The starting design was a 117-residue nanobody set against a mostly helical face of a GIY-YIG domain-containing protein from Verrucomicrobiota, possibly one domain of a longer chain.

Target sequence: MASVYILQGTTGRYYIGCTEDIEKRVTRHNSGMVHSTKRIGLPVSLIAYCNVEDMAKARTLEAKLKSWKNSKKALQCIRSFNP

Starting nanobody: QVQLQESGGGLVQPGGSLRLSCAASGSNFRIAVNGWYRQAPGKQRELVAAIFDDGLTLYADSVKGRFTISRDNAKNTVYLQMNSLKPEDTAVYYCTAFLEETLEKYWGQGTQVTVSS

Numbering ran sequentially along each chain, not by an antibody scheme. In CDR2, F52 lay against the target's L61, K64, W68, C77 and F81, while D53 and D54 paired with the target's K64. CDR3 covered the target's helix from K72 to S80, and V33, L47 and L58 gathered around the target's F81. All structures and changes in binding here were computed, and none was measured. Each mutant was compared with the baseline, the best design up to that point.

The first swap was Y to S at position 59, in CDR2, where the tyrosine only grazed the target's E53. Predicted binding was essentially unchanged, and the baseline stayed. Serine hydrogen-bonded to E53 through both side chain and backbone, but such bonds, probably exposed to water, seemed to add little.

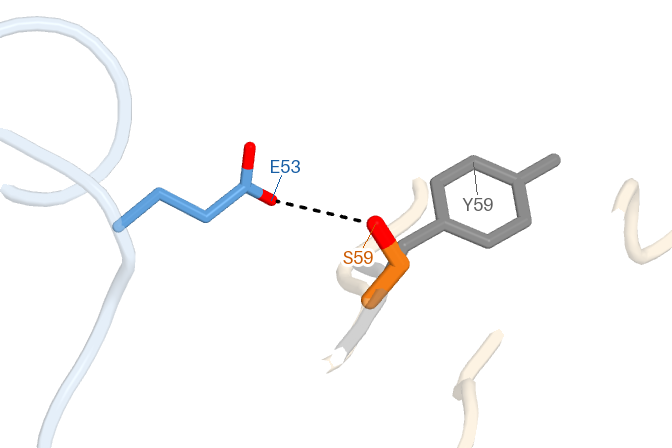
Y to S at position 59 beside the target's E53, with the old side chain gray, the new one orange and target residues blue. Throughout, dashed lines are the polar contacts of just the one model drawn; the description keeps to bonds found in a majority of the models.

D to L at position 54 replaced a CDR2 aspartate that lay against the target's K64 and formed a salt bridge with it. This was predicted to diminish binding. Leucine found no lasting contact, and the binder's F52, L56 and T57 each lost one. Although the binder's E100 now paired with that lysine, the acid at 54 probably helped hold the loop in place.

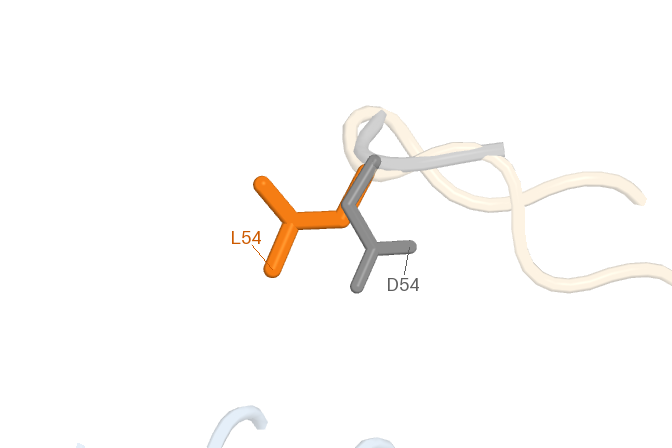
D to L at position 54, with the old binder laid onto the new pose and no target residue near enough to draw.

In CDR1, A to W at position 32 changed a residue that just brushed the target's W68 and K73. The mutant was predicted to diminish binding sharply. Tryptophan rested on K73, but the binder's E100 lost its salt bridge to that lysine and F52 came off W68. The large ring likely crowded its neighbours.

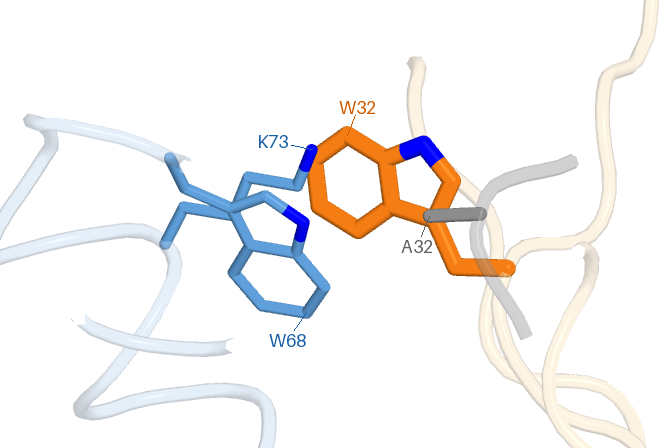
A to W at position 32, with the target's W68 and K73.

Two CDR3 swaps came together, F to P at position 98 and L to F at position 103. F98 had covered the target's Q76, C77 and S80, and L103 the target's K72, K73 and Q76. The pair was predicted to diminish binding greatly. Proline kept only S80, while the new phenylalanine left K72 and spread onto W68, C77 and S80. Proline may have distorted the loop, though the two effects could not be separated.

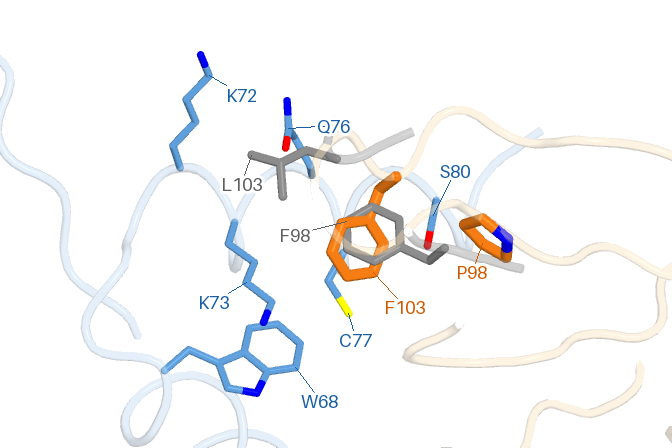
F to P at position 98 and L to F at position 103, with the target's W68, K72, K73, Q76, C77 and S80.

Another mutant combined F to W at position 52 with L to M at position 103, altering the ring beside the target's L61, K64, W68, C77 and F81 and the leucine on its K72, K73 and Q76. Together they were predicted to diminish binding steeply. Methionine kept the leucine's partners, but tryptophan lost C77, and the binder's L58 left the target's F81. A poor fit of the larger ring was plausible, but it was never tested alone.

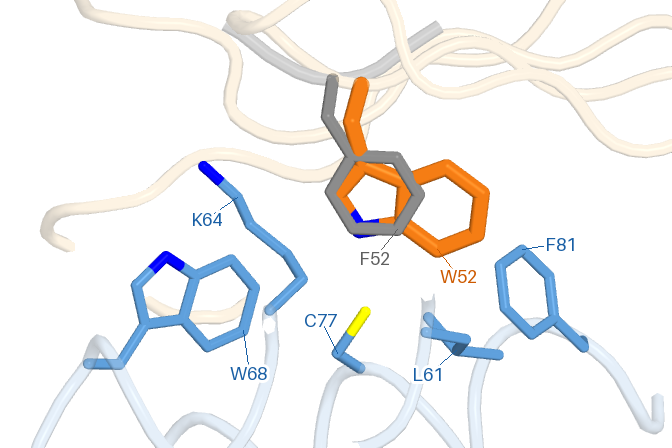
F to W at position 52, with the target's L61, K64, W68, C77 and F81.

V to F at position 33 enlarged a CDR1 residue that sat on the target's F81. The swap was predicted to diminish binding. The ring reached the target's C77 as well, but the binder's L56 slipped off the target's K64, suggesting that the added bulk shifted nearby packing.

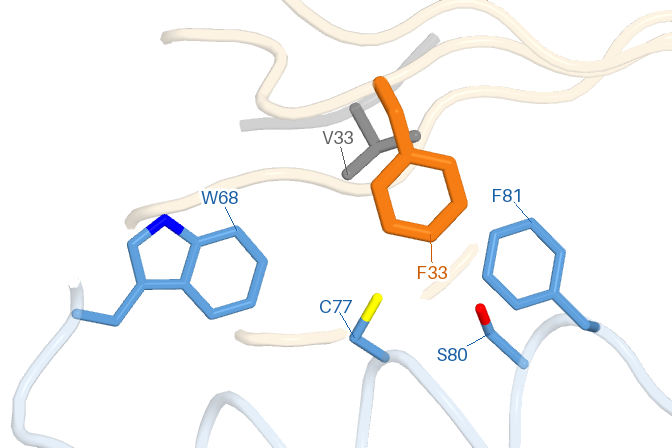
V to F at position 33, with the target's W68, C77, S80 and F81.

R to T at position 30, also in CDR1, replaced an arginine with no steady hold on the target. This was predicted to boost binding, and the mutant became the baseline. Threonine made no steady contact either. The binder's Y37 gained the target's P83, while the binder's K64 lost its salt bridge to the target's E53. The contacts did not explain the gain, though shedding positive charge may have suited this lysine-rich face.

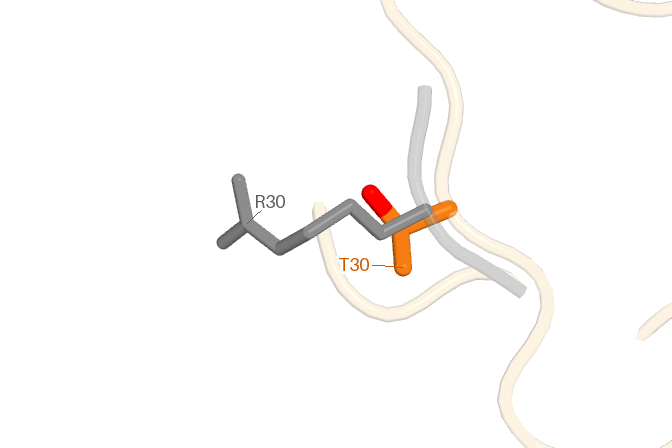
R to T at position 30, with no target residue near enough to draw.

In CDR2, L to Y at position 58 was paired with Y to F at position 59. In this baseline, L58 touched the target's V52, K57 and F81, and the backbone of Y59 hydrogen-bonded to the target's E53. The combination was predicted to diminish binding severely. Y58 kept only V52, F59 merely skimmed E53, and the binder's V33 lost F81. Poorer coverage of F81 was a likely cause, although neither swap was isolated.

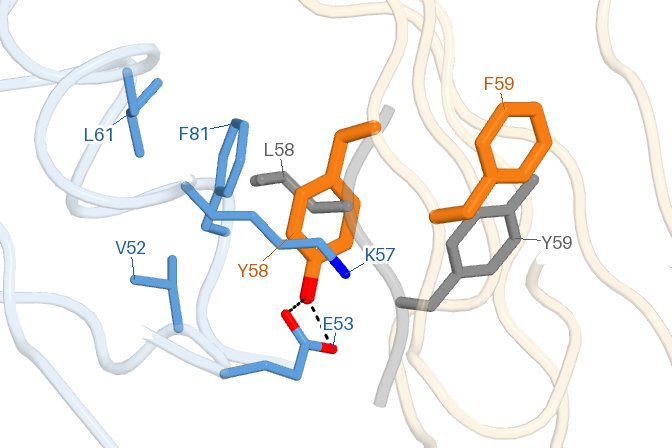
L to Y at position 58 and Y to F at position 59, with the target's V52, E53, K57, L61 and F81.

L to T at position 103 shortened the side chain lying across the target's K72, K73 and Q76. On its own, this swap was predicted to diminish binding. Threonine reached only K73, and framework contacts with the target's F81 and P83 dropped away. A longer nonpolar chain probably suited the hydrocarbon stems of the lysines and glutamine better.

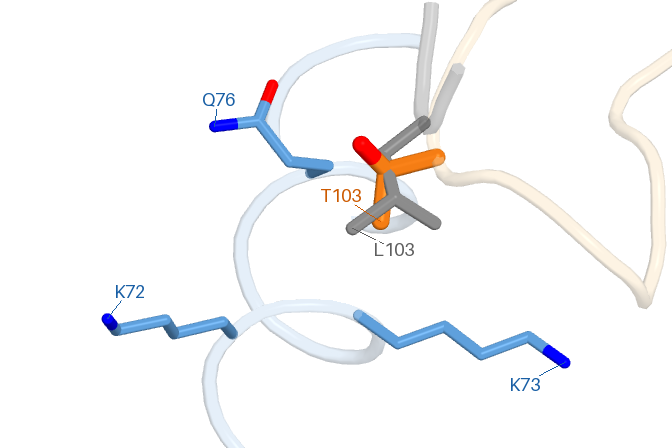
L to T at position 103, with the target's K72, K73 and Q76.

F to D at position 52 put an acid where the ring had met the target's L61, K64, W68, C77 and F81. It was predicted to diminish binding drastically, and the complex could not be modelled with confidence. Despite the lysine nearby, this largely hydrophobic patch presumably could not accommodate a small, charged group.

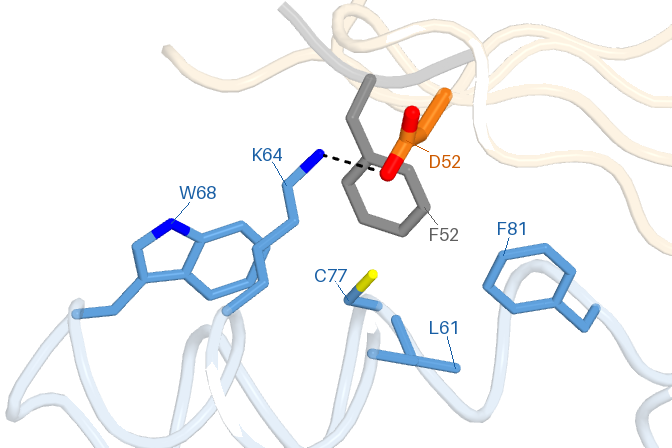
F to D at position 52, with the target's L61, K64, W68, C77 and F81.

L to F at position 56 came with L to M at position 58. The first leucine had touched the target's T60, L61 and K64, and the second the target's V52, K57 and F81. These CDR2 swaps were predicted to boost binding, and both entered the baseline. F56 lay along K57, T60 and L61, M58 held V52 and F81, and the binder's K64 regained its salt bridge to the target's E53. The ring may have covered the helix more fully, but this mutant alone could not apportion credit.

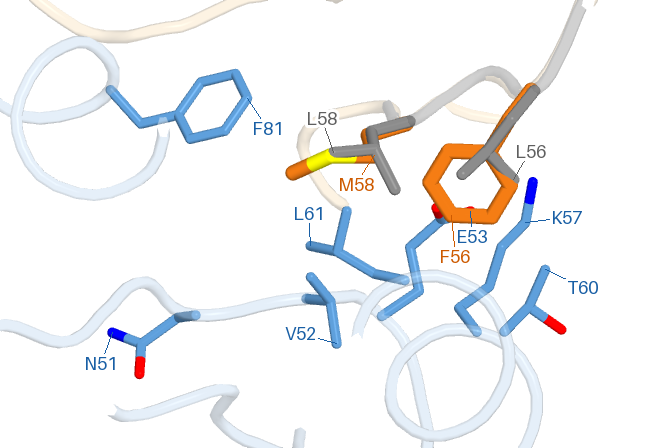
L to F at position 56 and L to M at position 58, with the target's V52, K57, T60, L61 and F81.

M to F at position 58 then exchanged the methionine on the target's V52 and F81 for a ring. The prediction for binding hardly moved, so methionine stayed. Phenylalanine kept both partners, though the salt bridge to the target's E53 lapsed. The site appeared to accept different nonpolar shapes that reached both residues.

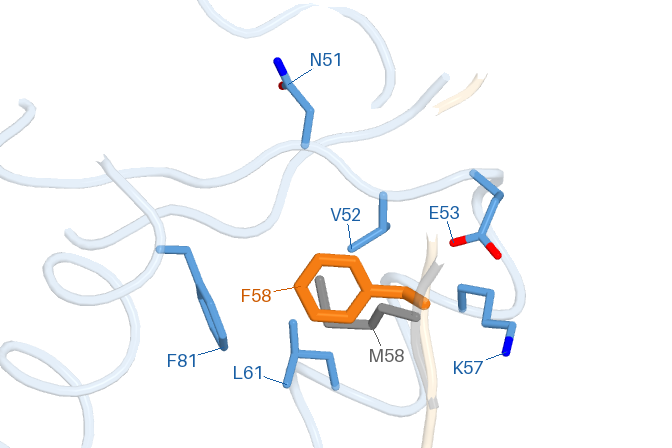
M to F at position 58, with the target's V52, K57, L61 and F81.

F to L at position 56 removed the ring from the target's K57, T60 and L61 while leaving M58 in place. The reversal was predicted to diminish binding. Leucine touched only the target's T60 and K64. This showed that F56 mattered in its own right, probably by laying a broad surface over K57 and L61.

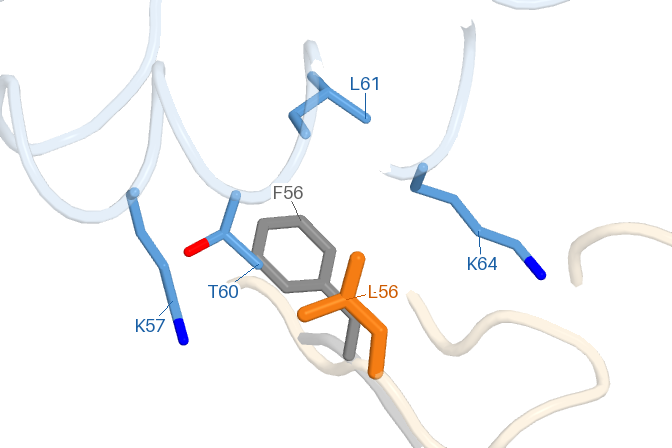
F to L at position 56, with the target's K57, T60, L61 and K64.

A to V at position 32 changed an alanine that had no steady target contact in this baseline. It was predicted to boost binding and was carried forward. Valine nestled against the target's W68 and K73, and the binder's Y59 settled onto the target's E53. Valine apparently filled a gap too wide for alanine and too tight for tryptophan.

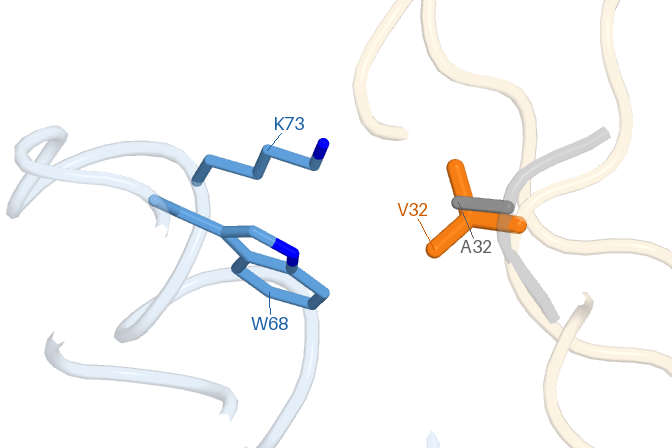
A to V at position 32, with the target's W68 and K73.

In CDR3, F to L at position 98 trimmed the residue covering the target's Q76, C77 and S80. The mutant was predicted to diminish binding. Leucine retained C77 and S80 but lost Q76, so the ring's reach along the helix seemed to matter.

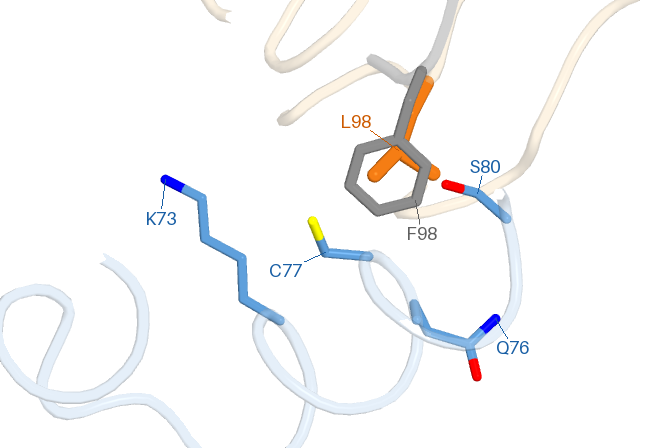
F to L at position 98, with the target's K73, Q76, C77 and S80.

V to A at position 32 was combined with K to Q at position 105 in CDR3. V32 had touched the target's W68 and K73, while K105 lay on the target's S80 and hydrogen-bonded to the backbone of S80 and N82. The two were predicted to diminish binding. Alanine only grazed K73, glutamine stayed on S80 without the hydrogen bonds, and the binder's Y37 lost the target's F81. Undoing the valine could have accounted for the decline, leaving the cost of Q105 uncertain.

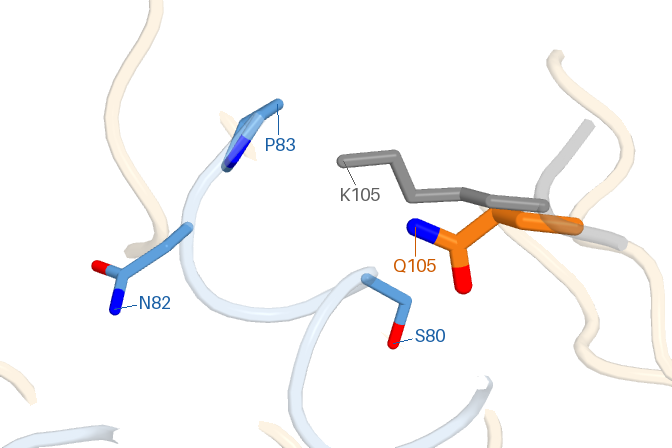
K to Q at position 105, with the target's S80, N82 and P83.

D to S at position 53 altered a CDR2 aspartate that by now only brushed the target's K64. Predicted binding stayed about level, and the baseline was kept. Serine made no steady contact, while the binder's F56 picked up that lysine. With D54 still present, a second acid seemed dispensable.

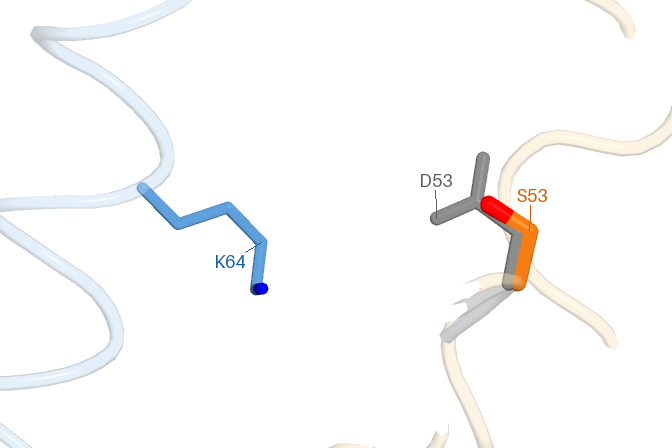
D to S at position 53, with the target's K64.

The best design carried four swaps: R to T at position 30, A to V at position 32, L to F at position 56 and L to M at position 58. Together they were predicted to boost binding greatly over the start, and the interface was modelled with confidence.

Final nanobody: QVQLQESGGGLVQPGGSLRLSCAASGSNFTIVVNGWYRQAPGKQRELVAAIFDDGFTMYADSVKGRFTISRDNAKNTVYLQMNSLKPEDTAVYYCTAFLEETLEKYWGQGTQVTVSS

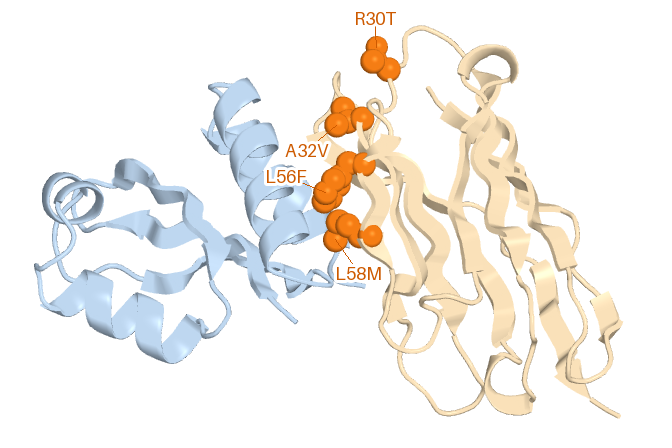
The whole final complex, with the target pale blue, the binder pale orange and the side chains that differ from the start as orange spheres.

Against this target, the predictions favored a closely fitted hydrophobic core: F52 in the patch formed by the target's L61, W68, C77 and F81, F56 along the target's K57 to L61, and methionine or phenylalanine at binder position 58 over the target's V52 and F81. They favored valines at binder positions 32 and 33, with F98 and L103 covering the target's helix from K72 to S80. At the rim, they favored an acid at binder position 54 for the target's K64, and threonine over arginine at 30. The binder's E100 paired with the target's K73, and Y37 and K105 bonded to the target's backbone around S80, though none was tested alone. Binder positions 53 and 59 tolerated serine. The changes to avoid, by these predictions, were large rings at 32 or 33, an acid at 52, loss of the acid at 54, and smaller side chains at 56, 98 or 103.